# Mutating a nanobody against a FeoA-like domain

The target is a bacterial ferrous iron transporter FeoA-like domain-containing protein.

Target sequence: MPLTFAKPGHTGVIQRILGKDEARRHLESLGFVVGAAVSVVAERGGNLILQIRDSRVALDRATASRILIS

Starting nanobody, numbered sequentially along the chain: QLQLVESGGGLVQAGGSMRLSCAASGSLEDYISGWHRQAPGKQRELVAAIFLPYTKYDDSVKGRFTISRDNTKNTVYLQMNSLKVEDTAVYYCARLDPESDPVYDYWGQGTQVTVSS

A model of the two together, with the target as the first chain:
């Protein structure tokens, strides 16, 4: 399921990241790796506020749509 | 270059139904695709999105609209039921390109949907 299809409060496990190796490496450098748990904290305008490990990260909807969760 | 061609728009009475089609010149597999709309004087807004088997709907259309996709025809559909005057807009088919930075969506030319009272 694309991360942007989840509601605030949902927690999922990253299954796949869509896109070329460069786009995937960028998200991985932010902590978004296959097997990591991610929680949707809030949606604000064009951004999702996400909890990944001990950090809160803001991603725009287009970028977050590349993350597939279970 | 991917081309998206919308069809099925027109005039319909409130309470009626209409089905929009979007034929893609290439594969929609592994891409998010969907429908946006723009009413006069308003910004373009998401109506529905699909990444099989998952779908997402704007709250204003839930229970009335259904998005579907036929992978053998590279075609996305929007079934619109119980239409309201507020649904009057130009409807655009789109495919999100996950490999772009900045994001470049592929967009169709749009099809007009007019709901009369």

All structures and changes in binding described here are computed predictions, not laboratory measurements.

## Aspartate 30 to lysine

The first mutant changes aspartate 30 to lysine in the starting nanobody, our template until something beats it. The predicted result is a setback. Asp30, in CDR1, forms a salt bridge with the target's Arg16, whereas the mutant cannot be placed reliably on the target. Setting one positive charge beside another is a plausible cause.

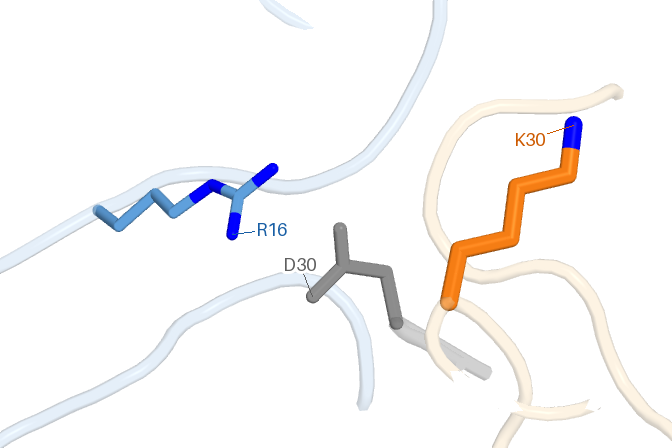
Aspartate 30 to lysine, overlaid on the template's pose near target Arg16, with the old side chain gray, the new one orange and the target blue. Each close-up shows one of several predicted models, with close polar atoms joined by dashes; the discussion ignores those that don't recur across predictions.

## Phenylalanine 51 to histidine, aspartate 97 to tyrosine

Changing phenylalanine 51 to histidine and aspartate 97 to tyrosine loosens the template's predicted grip. Phe51, in CDR2, lies against the target's Pro2, Phe5 and Leu68, while Asp97 in CDR3 has no consistent partner. The mutant finds no convincing binding mode. A polar imidazole probably suits that hydrophobic patch poorly, although the tyrosine may share the blame.

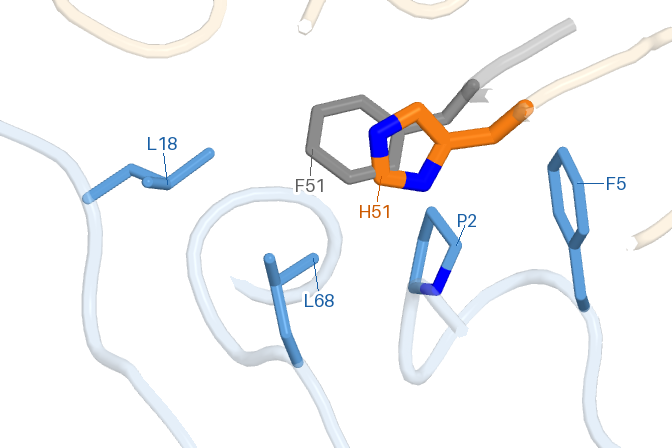
Phenylalanine 51 to histidine, with target Pro2, Phe5, Leu18 and Leu68.

## Isoleucine 50 to leucine, threonine 55 to glutamate

Once isoleucine 50 goes to leucine and threonine 55 to glutamate, the modelled interaction is undermined. Both original residues only graze the target's Phe5, and the mutant's placement is uncertain. Such light contacts explain little, though either mutation might disturb the shape of CDR2.

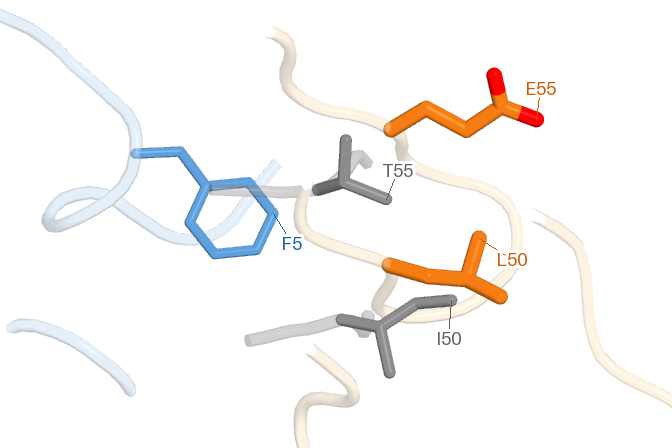
Isoleucine 50 to leucine and threonine 55 to glutamate, beside target Phe5.

## Proline 98 to histidine, serine 100 to glutamate

For proline 98 to histidine with serine 100 to glutamate, the prediction is a large improvement. Before and after, residue 98 rests on the target's Leu18, and both CDR3 positions make backbone hydrogen bonds to its Arg66, so these contacts do not explain the gain. Removing proline may relax the loop, and glutamate may complement the arginine's charge, but the two effects cannot be separated. This mutant becomes the template.

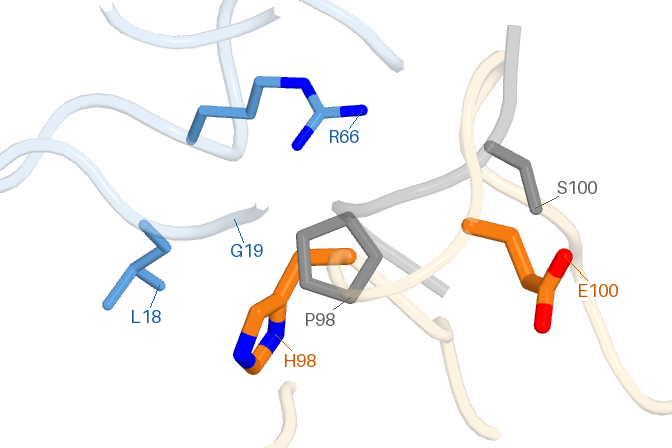
Proline 98 to histidine and serine 100 to glutamate, with target Leu18, Gly19 and Arg66.

## Leucine 96 to glutamine

Mutating leucine 96 to glutamine tightens the template's predicted hold. Leucine merely brushes the target's Ser65, whereas glutamine hydrogen-bonds to it. Giving that serine a polar partner seems to outweigh the loss of packing between the binder's Tyr54 and the target's Pro2. Gln96 is carried forward.

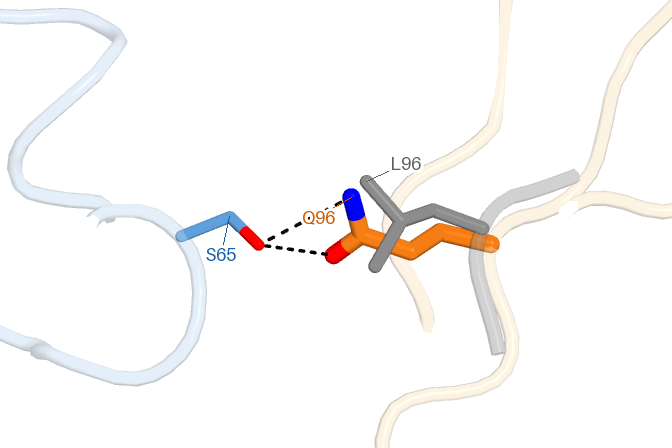
Leucine 96 to glutamine, next to target Ser65.

## Glutamine 96 to leucine, valine 103 to proline

With glutamine 96 returned to leucine and valine 103 changed to proline, the computed interaction is severely weakened. Leu96 trades the hydrogen bond with target Ser65 for packing against target Ala62, while Pro103 touches the target's Ala62 and Arg66 as valine did.

Elsewhere, the binder's Asp30 loses its salt bridge, its Asp105 gains one with target Arg61, and its Lys56 no longer sits near that arginine. The lost hydrogen bond probably contributes to the drop, and proline may also constrain the loop unfavorably.

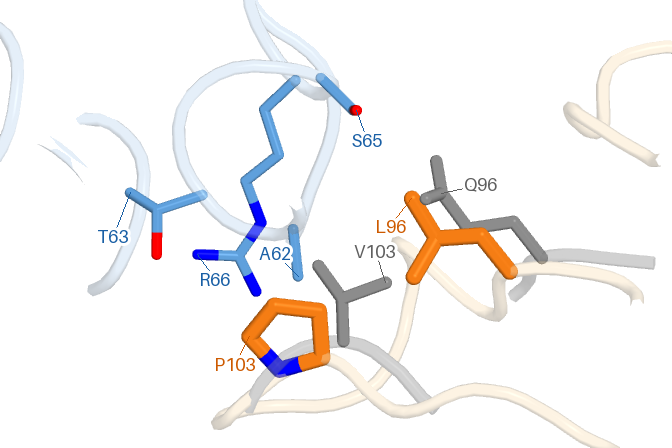
Valine 103 to proline and glutamine 96 to leucine, with target Ala62, Thr63, Ser65 and Arg66.

## Histidine 98 to leucine

Histidine 98 to leucine comes out as a predicted setback. Leucine keeps the contact with target Leu18 and the backbone bond to target Arg66, and adds packing against that arginine. The binder's Ile32 and Phe51 gain packing too.

Further along CDR3, however, Glu100 loses its backbone bond to Arg66, Asp101 loses the salt bridge it makes with the same residue in the template, and Val103 leaves target Ala62. Extra nonpolar contact apparently cannot pay for a disrupted polar network.

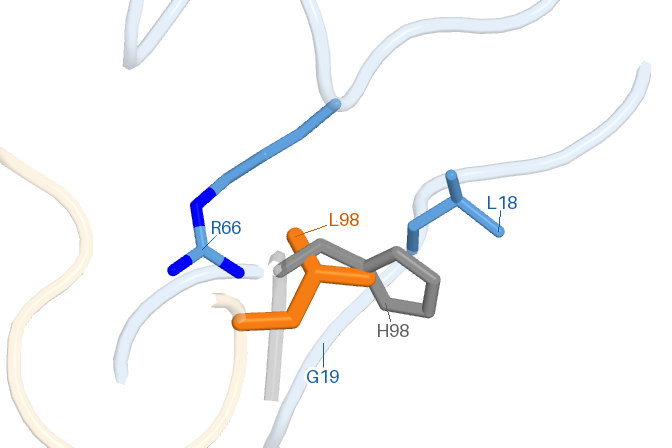
Histidine 98 to leucine, with target Leu18, Gly19 and Arg66.

## Glutamine 96 to leucine, glutamate 100 to aspartate

Grafting glutamine 96 to leucine and glutamate 100 to aspartate onto the template greatly loosens its modelled grip. Their hydrogen bonds to the target's Ser65 and Arg66, respectively, fade to glancing contacts, and the binder's Asp101 loses its salt bridge. Its Phe51 and His98 pick up packing, which again seems a poor exchange for polar bonds.

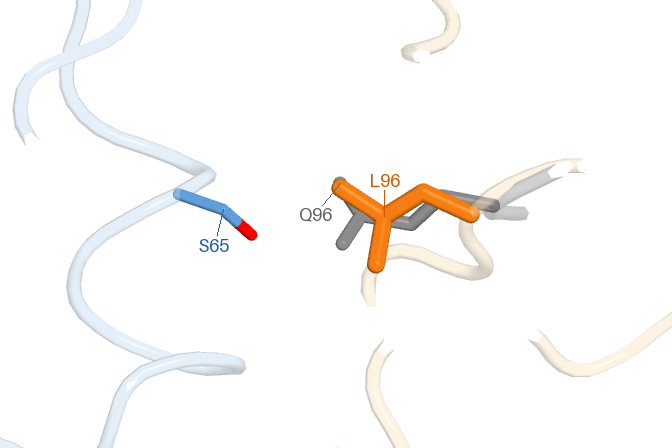
Glutamine 96 to leucine, beside target Ser65.

## Glutamate 100 to aspartate

When glutamate 100 to aspartate is made alone, the predicted interaction weakens. The charge is the same and the backbone bond to target Arg66 survives, but the neighboring Asp101 no longer pairs with that arginine. A side chain shorter by one methylene may change how the loop presents its next residue. The drop is milder than with Leu96 included, consistent with Gln96 making its own contribution.

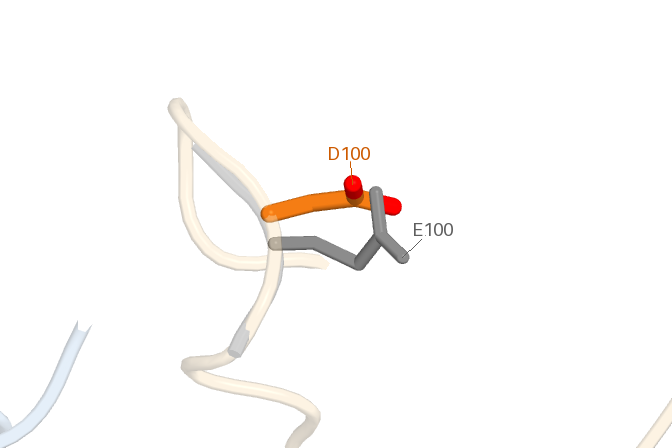
Glutamate 100 to aspartate, with no target residue close enough to draw.

## Aspartate 101 to isoleucine

The computed verdict on aspartate 101 to isoleucine is a large setback. The salt bridge to target Arg66 gives way to packing against target Glu22, and the binder's Val103 also loses touch with the arginine. A branched hydrocarbon offers nothing to either charged residue, which suggests that the ion pair matters.

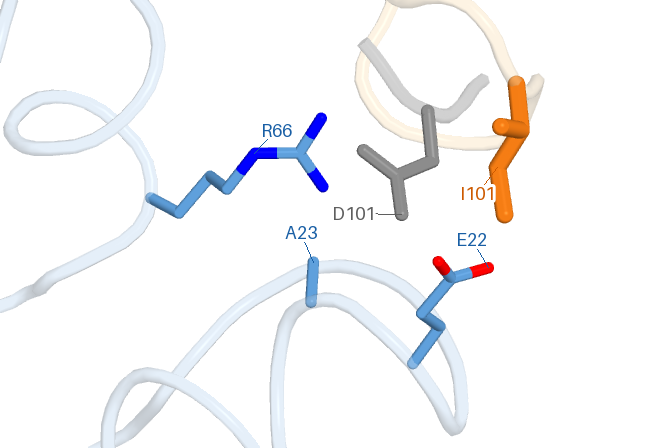
Aspartate 101 to isoleucine, with target Glu22, Ala23 and Arg66.

## Aspartate 30 to glycine

Changing aspartate 30 to glycine leaves the template's expected grip about the same, and the mutation is not kept. The salt bridge with target Arg16 disappears with nothing in its place, so it looks dispensable. The earlier lysine may therefore have suffered more from its positive charge than from the missing bridge, although it was tried on a different template.

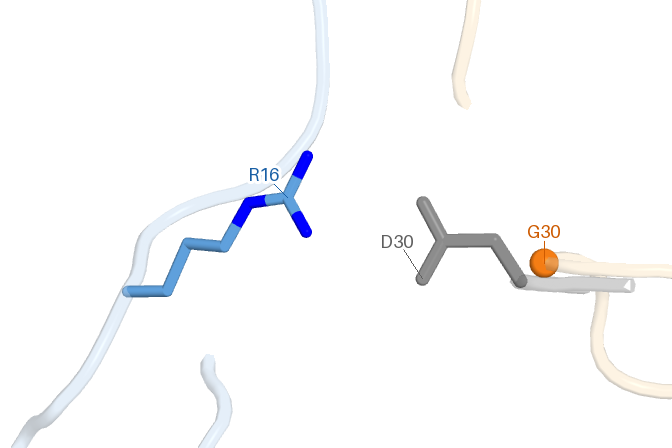
Aspartate 30 to glycine, near target Arg16.

## Serine 33 to alanine

Once serine 33 is mutated to alanine, the modelled interaction is badly undermined. Neither side chain engages the target consistently, yet the binder loses His98's backbone bond, Asp101's salt bridge and Val103's packing, all with target Arg66. It gains only a contact from Ile32 to target Ser65. The serine hydroxyl in CDR1 may support CDR3 from within the nanobody.

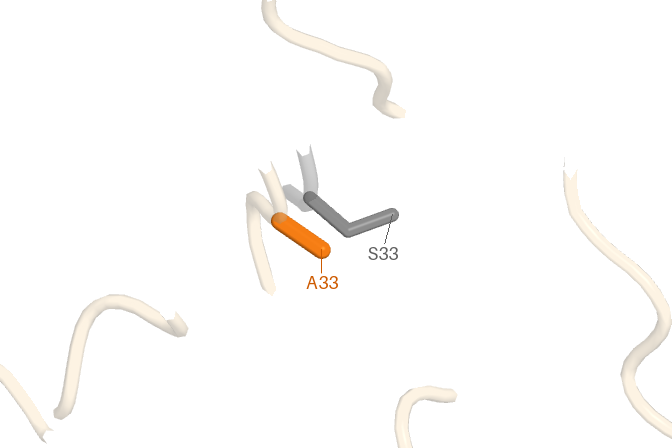
Serine 33 to alanine, with no target residue within drawing range.

## Aspartate 105 to threonine

For aspartate 105 to threonine, the prediction is an improvement. Neither residue holds a steady contact with the target, so there is no direct explanation. An effect on the charge or conformation of CDR3 is possible. Thr105 joins the template.

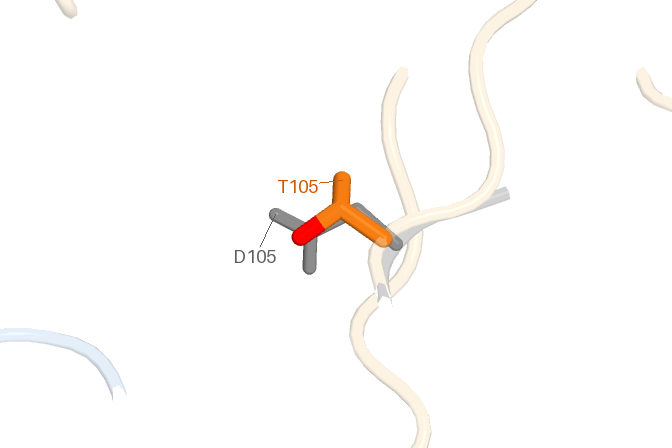
Aspartate 105 to threonine, with no target residue near enough to show.

## Histidine 98 to leucine, glutamate 100 to aspartate

Introducing histidine 98 to leucine together with glutamate 100 to aspartate sharply loosens the new template's predicted hold. His98 lies against target Leu18, and both original residues bond through the backbone to target Arg66. The mutant has no dependable docking geometry. Each mutation was unfavorable alone on the previous template, so their effects on the loop plausibly compound.

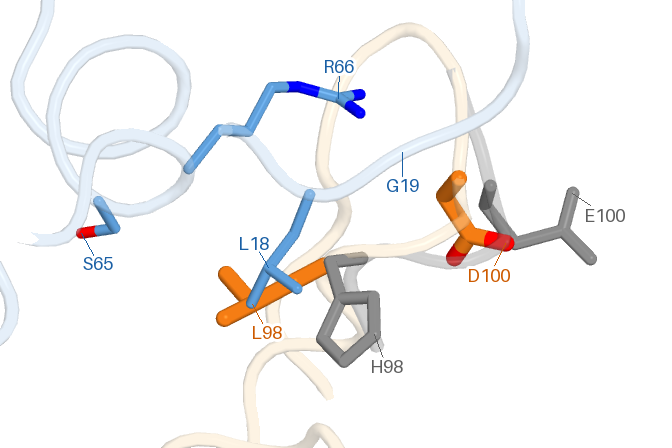
Histidine 98 to leucine and glutamate 100 to aspartate, with target Leu18, Gly19, Ser65 and Arg66.

## Aspartate 30 to glycine, alongside Thr105

When aspartate 30 to glycine is repeated on this template, the computed interaction is essentially preserved. Here Asp30 already lacks a stable partner on the target, and glycine finds none, so there seems little to lose. The template keeps its aspartate.

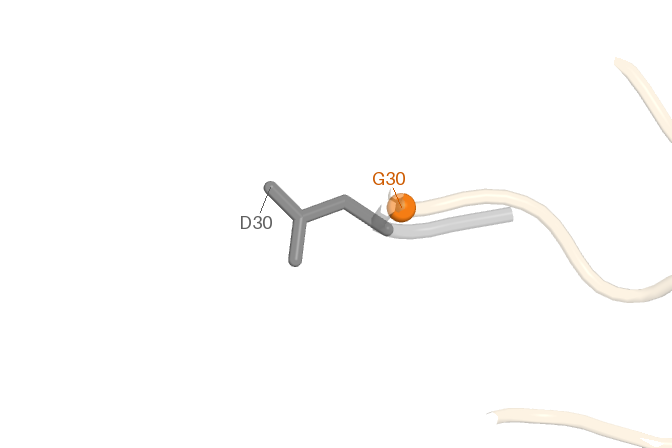
Aspartate 30 to glycine, with no target residue close enough to appear.

## Aspartate 101 to methionine

Aspartate 101 to methionine amounts to a predicted setback. Asp101 pairs with target Arg66 but also sits near the like-charged target Glu22. Methionine removes both the attraction and the repulsion, lying instead against the target's Glu22 and Ala23.

The binder's His98 gains contacts with target Ser65 and Arg66, while its Lys56 loses a salt bridge to target Glu43. As with isoleucine, hydrophobic packing appears to be worth less than the ion pair it replaces.

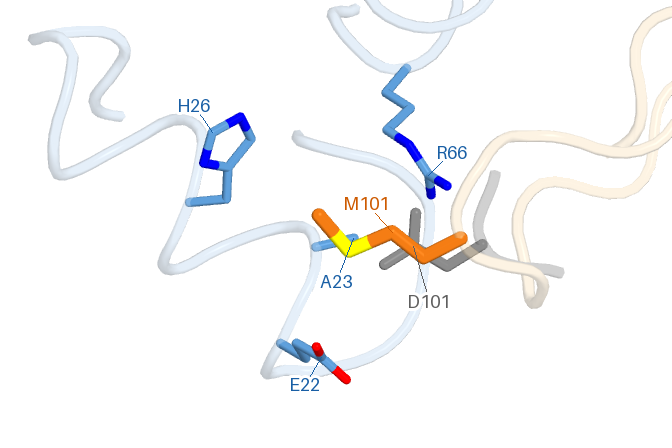
Aspartate 101 to methionine, with target Glu22, Ala23, His26 and Arg66.

## Leucine 52 to glutamate

Mutating leucine 52 to glutamate leaves the modelled grip roughly unchanged, and the template stands. Although this position adjoins the binder's Phe51, neither side chain makes lasting contact with the target, which probably explains why a new charge is tolerated.

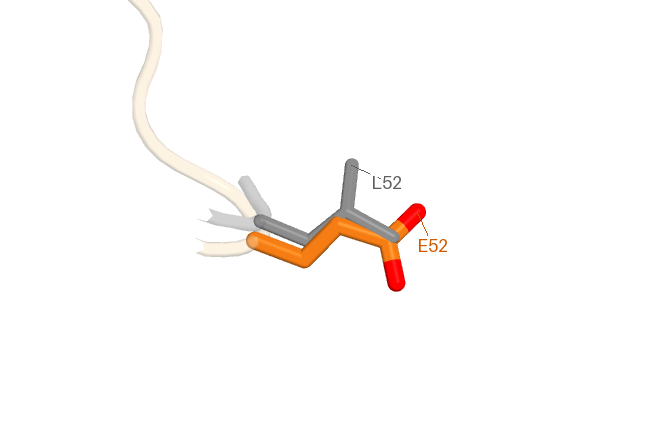
Leucine 52 to glutamate, with no target residue near enough to draw.

## The final design and what the target wants

The best design carries leucine 96 to glutamine, proline 98 to histidine, serine 100 to glutamate and aspartate 105 to threonine, all in CDR3. It is predicted to bind far better than the starting nanobody, with a confidently modelled interface.

Final sequence: QLQLVESGGGLVQAGGSMRLSCAASGSLEDYISGWHRQAPGKQRELVAAIFLPYTKYDDSVKGRFTISRDNTKNTVYLQMNSLKVEDTAVYYCARQDHEEDPVYTYWGQGTQVTVSS

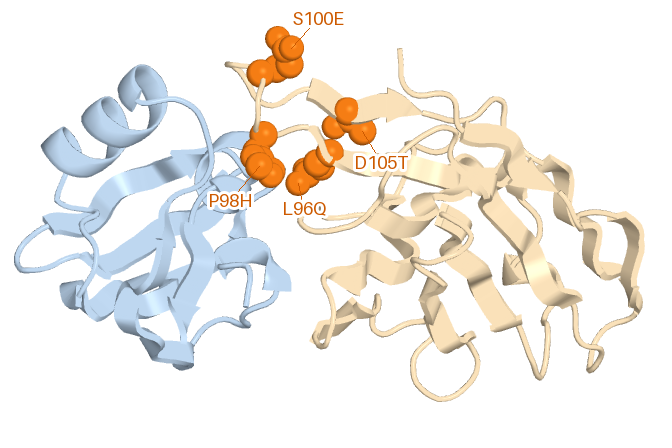
The whole final complex, with the target pale blue, the binder pale orange and the side chains that differ from the start as orange spheres.

The predictions favor a binder that serves two kinds of surface. One is the hydrophobic patch around the target's Phe5, which includes Met1, Pro2 and Leu68. The binder covers it with Ile32, Ala49, Phe51 and Tyr54, while its Lys56 bonds to the backbone of target Thr4 and pairs with target Glu43. Keeping nonpolar and aromatic side chains over this patch looks prudent, though it was probed only by double mutants.

The other surface is polar and centers on the target's Ser65 and Arg66. Here the predictions favor a binder with a hydrogen-bonding glutamine at 96, histidine over leucine at 98, glutamate over aspartate at 100, and an aspartate at 101 to pair with the arginine, with Val103 packed alongside. Away from direct contact, they prefer serine to alanine at 33 and threonine to aspartate at 105, and they tolerate glycine at 30 and glutamate at 52.

The models argue against lysine at binder position 30 and against hydrophobic replacements at 96, 98 or 101. Their most consistent warning concerns the binder's hold on target Arg66: mutants that lose the salt bridge to it are predicted to bind worse, even when they gain packing elsewhere.